# Editing a nanobody against a DUF6894 family protein

The starting design was a nanobody with no reliably predicted position on its target, a DUF6894 family protein from *Mesorhizobium liriopis*. Every structure and effect reported here came from a computed prediction of the interface, not from measurement.

Target sequence: MPRYFFSEFFNGGRVIDDVGKECASDADARREAVEALVPAALKANADLAGKGAYSIHVTDETGRVLFIATLSVFPLDQETTNA

Starting nanobody: QVQLVESGGGLVQAGDSLRLSCAASGRIDSDYVMAWFRQAPGKEREFVAAIEWSDDDTYYADSVRGRFTISKDNAKNTVNLRMNSLKSEDTAIYYCAAAEWTGYRGRFRPEYFDYWGQGTQVTVSS

In silico complex, binder last:
């Protein structure tokens, strides 16, 4: 089965996946990344409340990026506190 | 708290097979990743194989892919490493390790594993 790599990118860091996971197809690898997106973002994070984005980049064995799954929090109101 | 105890190490000849076992005591949640690492003299501890406790997803270092097989027995709280076609470069102390599932971040680096066994020596003579 083809092997795919799931590297993580977020505010304050990145984690490069140099081990990878075998998936039956590109579609299966995409599903893996999408299913992992929220739990991994919560674990990486944490703090998306301000201006967070968390991404998983899925690459093939040649290093080509096949797709990116991103969870973003975009504040519409920059009021810091109403104290 | 998880305690890990490895067994099954020994002296074998190149080309032989060997099975390592890791018995875990304490609670293993569905979130855990169980792994084997190894350390040869004068080298850094390196990743060998891992398995997610909640399912059977497995991961292997390139140096062992196709030769080693990791498996688990949830009922016995054990993780096993079957090592086939052993080579002299497989000589090392093998450690069982456990961590809560870390997502994709750093999941196969030693610093992210919380629990470690004492190690079991595997020696492969040519």
């Amino acid at each position: 089965m083809p092997r795919y790599f799931f590297s993580e990118f977020f505010n304050g860091g990145r984690v490069i996946d140099d081990v990878g996971k075998e998936c039956a197809s590109d579609a299966d690898a995409r599903r893996e990344a999408v299913e992992a997106l929220v739990p991994a973002a919560l674990k990486a994070n944490a703090d998306l409340a301000g201006k967070g984005a968390y991404s998983i980049h899925v690459t093939d064995e040649t290093g080509r990026v096949l797709f990116i799954a991103t969870l973003s929090v975009f504040p519409l109101d920059q009021e810091t506190t109403n104290a | 708290q998880v305690q890990l105890v490895e067994s099954g190490g020994g002296l074998v000849q190149a080309g032989d097979s060997l099975r390592l076992s890791c018995a875990a005591s304490g609670r293993i949640d569905s979130d855990y990743v169980m792994a084997w690492f190894r350390q040869a003299p004068g080298k850094e501890r390196e990743f060998v194989a891992a398995i997610e406790w909640s399912d059977d997803d497995t991961y292997y270092a390139d140096s062992v892919r196709g030769r080693f097989t990791i498996s688990k027995d949830n009922a016995k709280n054990t993780v096993n490493l079957r090592m086939n076609s052993l080579k002299s470069e497989d000589t090392a102390i093998y450690y069982c390790a456990a961590a809560e599932w870390t997502g994709y971040r750093g999941r196969f680096r030693p610093e992210y594993f919380d629990y470690w066994g004492q190690g079991t020596q595997v020696t492969v003579s040519s």

Residues are numbered sequentially along each chain, not by an antibody scheme. All edits were to the binder, and each mutant was made from the running best.

## p.Tyr104Phe/p.Arg105Pro

All told, this mutant was predicted to bind more strongly than the start, and it became the running best. The nanobody now had a defined position. In its CDR3 loop, Phe104 nestled between the target's strand residues Phe6, Glu8 and Ile56 and helix residues Ala36 and Ala40. Its Pro105 lay against a target loop at Asp17, Val19 and Gly20. Shedding a hydroxyl and a charge may have suited this largely nonpolar patch, though neither edit could be credited alone.

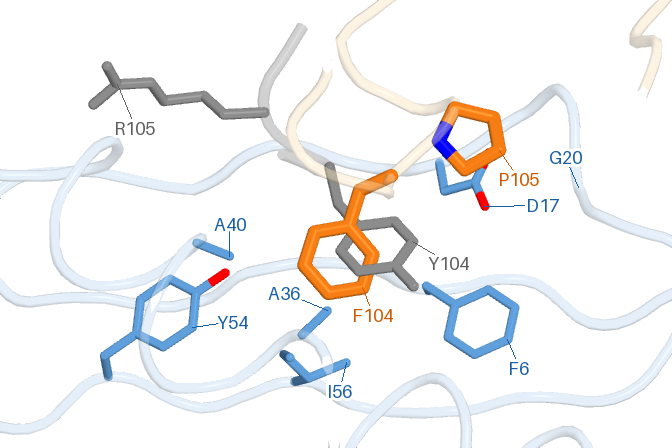
The p.Tyr104Phe/p.Arg105Pro edits, with old side chains in gray, new ones in orange, and target residues including Phe6, Asp17 and Ile56 in blue. Each close-up shows one of several predicted models, with close polar atoms joined by dashes; the description keeps to bonds found in a majority of the models.

## p.Phe108Asn

For p.Phe108Asn, the predicted change in binding was a decrease. The binder's Phe108, in CDR3, had rested on target Val19, and with asparagine there the nanobody could not be placed reliably. A polar amide was probably a poor partner for valine's methyl groups.

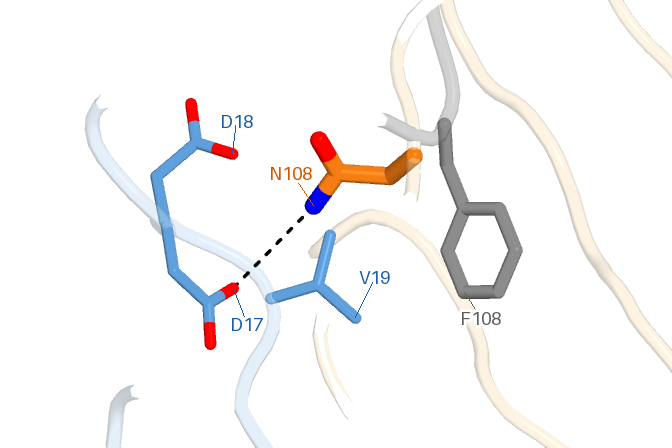
The p.Phe108Asn edit beside target Asp17, Asp18 and Val19.

## p.Gly106Met/p.Tyr112Ile

Swapping in these CDR3 edits left a weaker predicted binder. The binder's Gly106 had made a backbone hydrogen bond to target Asp17, while its Tyr112 grazed target Val15. The mutant's position was uncertain. Methionine may have crowded the loop where glycine had fitted, but losing the tyrosine could also have mattered.

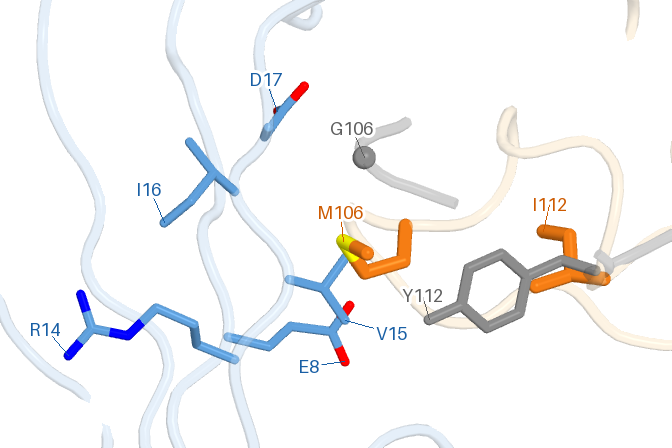
The p.Gly106Met/p.Tyr112Ile mutant laid onto the earlier design's pose, near target Val15, Ile16 and Asp17.

## p.Arg107Pro

With p.Arg107Pro in place, the target was expected to be held more weakly. Arg107, in CDR3, had formed a salt bridge with target Glu8 and touched target Ala44, whereas the mutant had no dependable pose. Proline cannot pair with a carboxylate and also restricts the backbone, either of which could explain the loss.

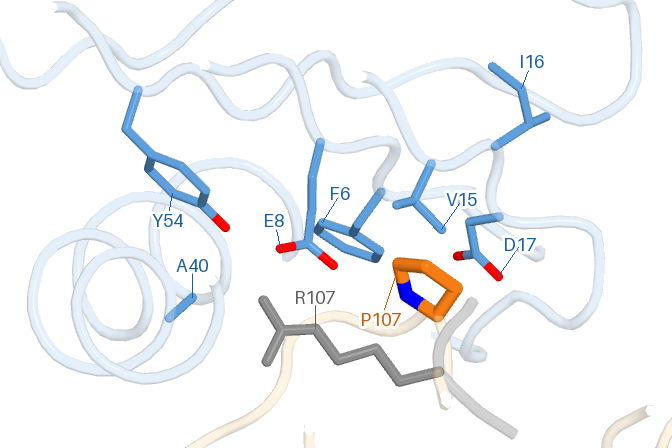
The p.Arg107Pro edit with target residues including Glu8, Val15 and Asp17.

## p.Ala99Gly/p.Thr102Trp

Against the target, this mutant performed far better than the running best in the predictions, and both CDR3 edits were carried forward. Binder position 99 made no lasting target contact before or after. Trp102 leaned on target Lys43, as threonine had, but an indole offers a much broader face to lysine's long side chain.

Elsewhere, the binder's Trp101 gained a backbone hydrogen bond to target Lys43, its Phe104 reached target Ala33, and its Arg107 met target Val15, while its Phe108 eased away from target Val19. The loop seemed to have resettled, perhaps through the larger ring, glycine's flexibility, or both.

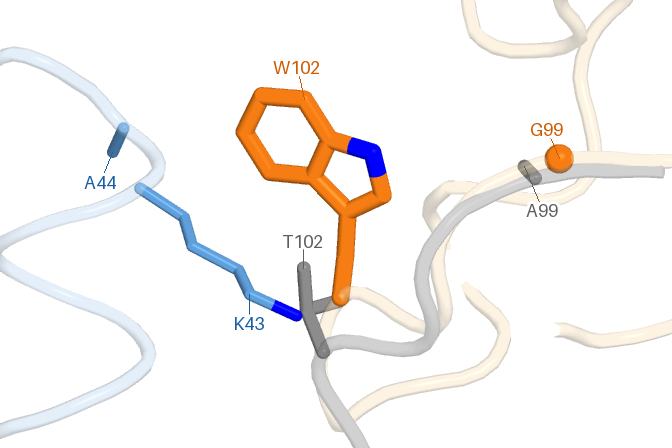
The p.Ala99Gly/p.Thr102Trp edits with target Lys43 and Ala44.

## p.Phe104Leu/p.Gly106Gln

As for this pair, the nanobody ended up with far worse predicted binding. Its Phe104 had been surrounded by target Phe6, Glu8, Ala33, Ala36, Ala40 and Ile56, and its Gly106 had skimmed target Val15, Ile16 and Asp17. No convincing pose remained. Leucine may have underfilled the ring's pocket, or glutamine may have lacked room.

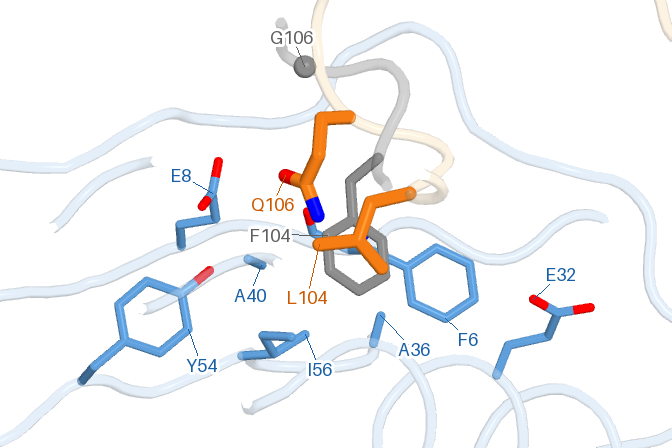
The p.Phe104Leu/p.Gly106Gln edits with target residues including Phe6, Ala36 and Ile56.

## p.Tyr59Glu/p.Phe104Tyr

Overall, this mutant was predicted to bind far more weakly. Tyr59, in CDR2, had lain against target Lys21, and the binder's Phe104 had occupied the pocket between helix and strands. Now the nanobody's placement was unresolved, as it had been with Tyr104 at the start. That suggested a cost to burying the hydroxyl, although the glutamate could have shared the blame.

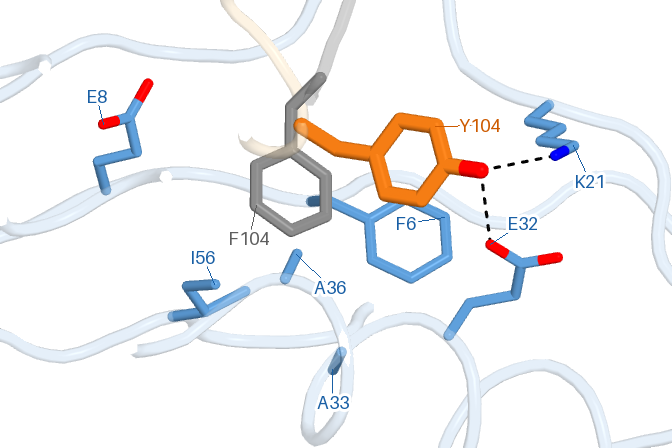
The p.Phe104Tyr edit among target residues including Phe6, Glu8, Ala33 and Ile56.

## p.Arg107Lys

The computed effect of p.Arg107Lys was a drop in binding. Lysine kept both the salt bridge with target Glu8 and the contact with target Val15, but the binder's Phe104 lost touch with target Ala33. Charge alone was apparently insufficient: arginine's longer reach and flat guanidinium group may have positioned the loop better.

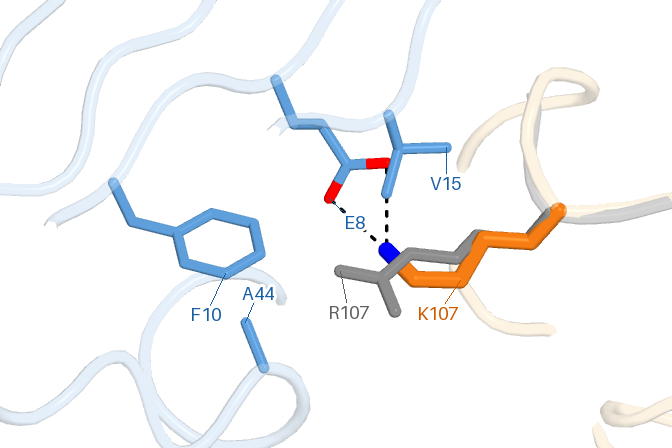
The p.Arg107Lys edit with target Glu8, Phe10, Val15 and Ala44.

## p.Trp102Glu

Introducing p.Trp102Glu made the nanobody a weaker binder in the predictions. Glutamate still touched target Lys43 and even formed a salt bridge with it. However, the binder's Trp101 lost its backbone hydrogen bond to that lysine, and its Arg107 came off target Val15. Charged groups must shed water to pair, so the new bridge may not have repaid the loss of a broad ring.

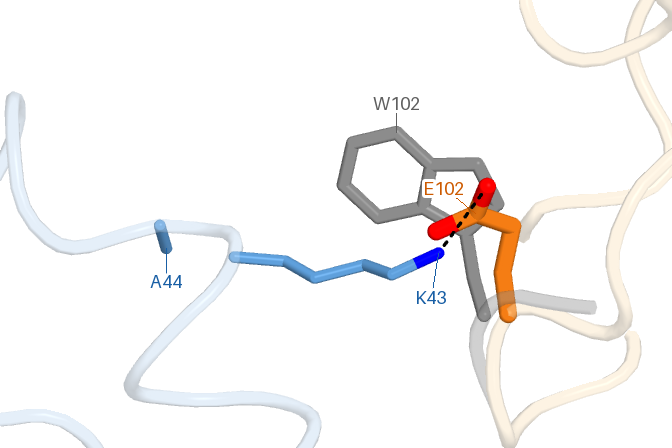
The p.Trp102Glu edit beside target Lys43 and Ala44.

## p.Phe108Leu

With p.Phe108Leu adopted, the target was predicted to be held more tightly, and this mutant became the running best. Leucine only brushed target Val19, as phenylalanine had by this stage, so the local contact did not explain the gain. Farther away, Asp57 in CDR2 came to rest on target Lys21. Perhaps a smaller side chain that stayed nonpolar, unlike the earlier asparagine, let the nanobody settle better.

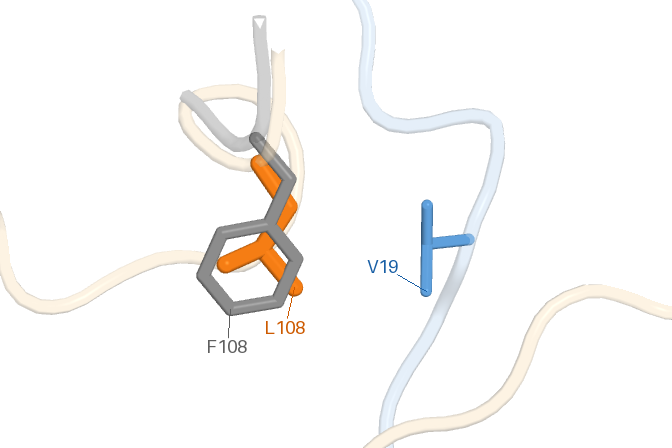
The p.Phe108Leu edit next to target Val19.

## p.Tyr112Asp

In the predictions, p.Tyr112Asp performed worse against the target than the running best. Tyrosine's light touch on target Val15 disappeared. The binder's Arg109 now leaned on that valine and gave up its hydrogen bond to the backbone of target Ile16. Tyrosine may therefore have mattered indirectly, by keeping a neighbor in place.

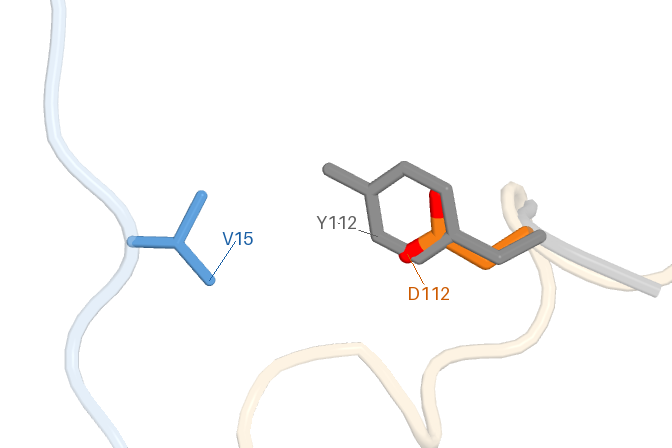
The p.Tyr112Asp edit near target Val15.

## p.Tyr59His/p.Trp102Leu

As for these edits, modelled binding ended up far worse. The binder's His59 still met target Lys21, and its Leu102 still met target Lys43, but leucine missed target Ala44, which tryptophan had reached. The binder's Gly106 gained a backbone hydrogen bond to target Asp17. Such modest changes hardly explained so large a fall, though smaller side chains at either position may have covered less of the lysines.

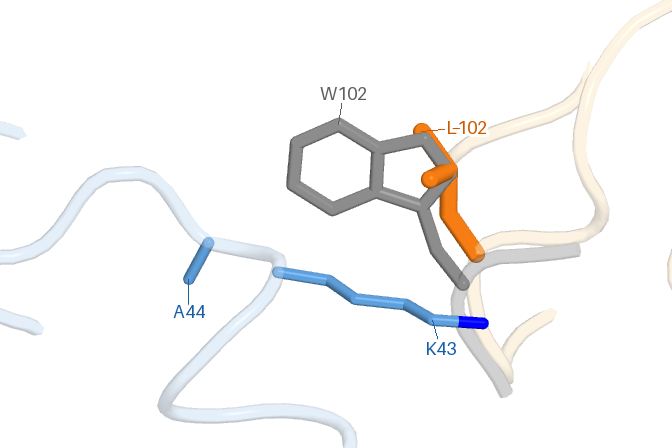
The p.Trp102Leu edit with target Lys43 and Ala44.

## p.Asp55Gly/p.Tyr112Asp

Taken together, these edits gave weaker predicted binding. Position 55, in CDR2, had no persistent target contact with either residue. Binder position 112 again lost target Val15, and the binder's Arg109 again traded its hydrogen bond to target Ile16 for contact with that valine. The backbone bond from binder Trp101 to target Lys43 also went. Since p.Tyr112Asp had hurt alone, it was the likelier cause.

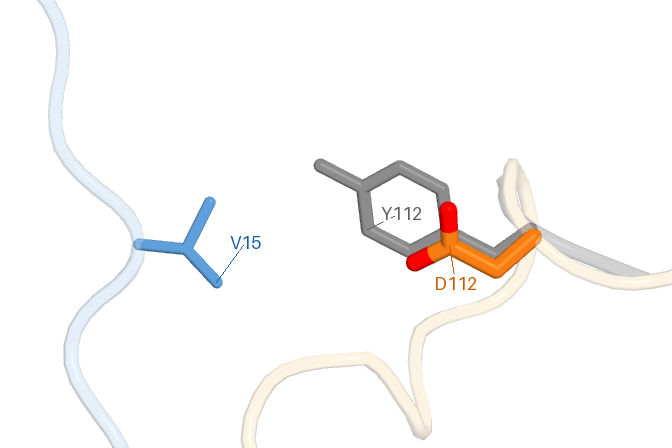
The p.Tyr112Asp edit of this pair, shown with target Val15.

## p.Asp55Gly

For p.Asp55Gly alone, the predicted change in binding was essentially none, and the running best kept its aspartate. Neither residue engaged the target steadily, which supported attributing the previous loss to p.Tyr112Asp.

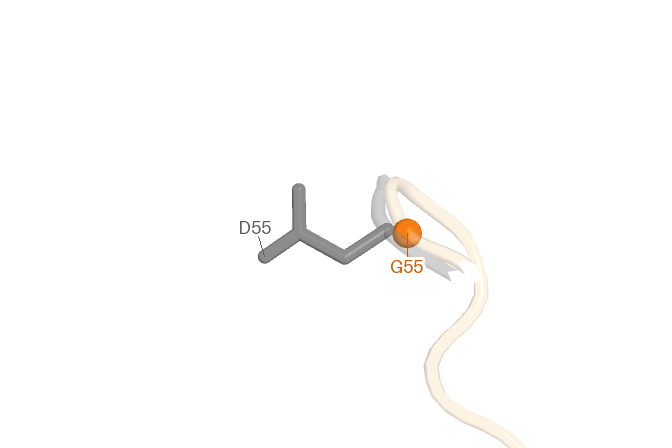
The p.Asp55Gly edit, with no target residue close enough to be drawn.

## p.Pro105Val/p.Arg109Ile

Swapping in this CDR3 pair left a far weaker predicted binder. Its Pro105 had fitted against target Phe6, Asp17, Val19 and Gly20, and its Arg109 had bonded to the backbone of target Ile16. The mutant could not be placed with any certainty. Valine lacks proline's backbone constraint, and isoleucine's side chain cannot donate a hydrogen bond, so either might have unsettled the loop.

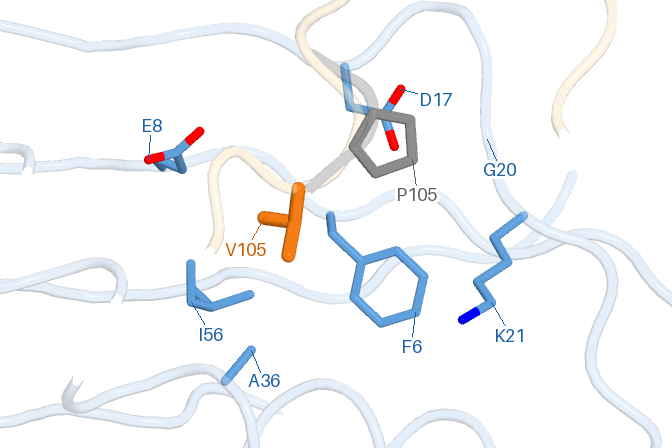
The p.Pro105Val edit, with the mutant laid onto the earlier design's pose, near target Phe6, Asp17 and Gly20.

## p.Gly103Phe

With p.Gly103Phe, the nanobody was expected to hold the target more tightly, and the edit was kept. This CDR3 glycine had scarcely reached target Ala36, whereas phenylalanine spread across the target helix at Ala36, Pro39, Ala40 and Lys43. Binder Trp101 lost its backbone bond to target Lys43, and binder Trp102 left target Ala44, but the newly covered nonpolar surface apparently outweighed both losses.

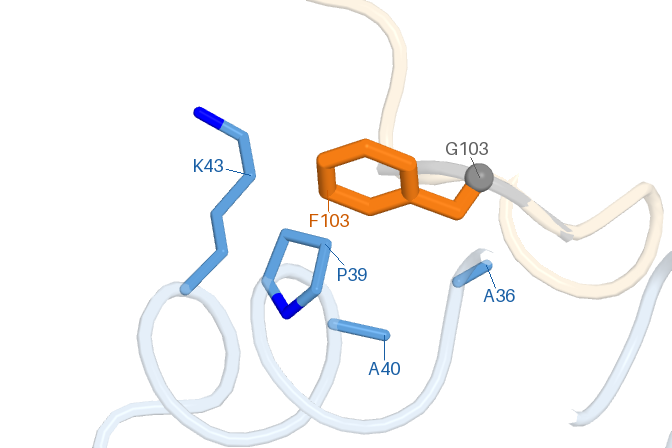
The p.Gly103Phe edit with target Ala36, Pro39, Ala40 and Lys43.

## The resulting design

The overall best carried p.Ala99Gly/p.Thr102Trp/p.Gly103Phe/p.Tyr104Phe/p.Arg105Pro/p.Phe108Leu. It had a confidently modelled interface and was predicted to bind far better than the start.

Final nanobody: QVQLVESGGGLVQAGDSLRLSCAASGRIDSDYVMAWFRQAPGKEREFVAAIEWSDDDTYYADSVRGRFTISKDNAKNTVNLRMNSLKSEDTAIYYCAAGEWWFFPGRLRPEYFDYWGQGTQVTVSS

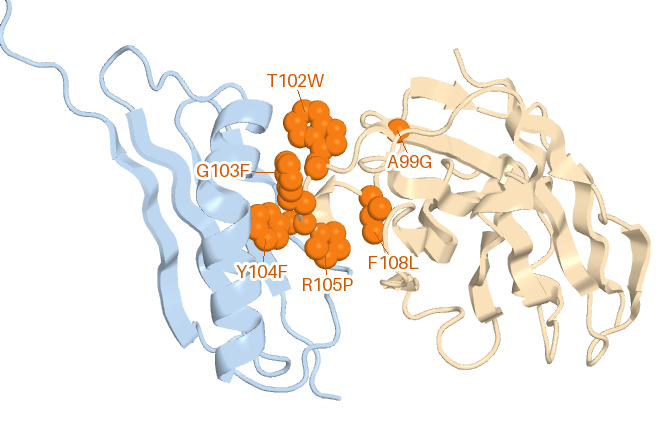
The whole final complex, with the target in pale blue, the binder in pale orange, and side chains that differ from the start as orange spheres.

## What this target wants from a binder

The predictions favored an aromatic stretch in CDR3: Trp102 against target Lys43, Phe103 across the target helix, and Phe104 in the pocket between helix and strands. The best designs followed it with Pro105 and Gly106 along the target loop around Asp17, and Arg107 paired with target Glu8. They also had a modest nonpolar leucine at 108 and Arg109 bonded to the backbone of target Ile16, possibly with support from binder Tyr112.

Around this core, the binder's Tyr59 lay on target Lys21 and its framework Phe47 on target Val19. Its Asp57, Asp62, Arg65 and Glu100 formed salt bridges with target Lys21, Arg3, Glu22 and Lys43, respectively, though no edit tested those pairs.

The predictions disfavored glutamate at binder position 102, proline or even lysine at 107, asparagine at 108 and aspartate at 112. Replacing the binder's Tyr59, Phe104, Pro105, Gly106 or Arg109 also looked risky, as did leucine at 102, although that evidence came only from paired edits.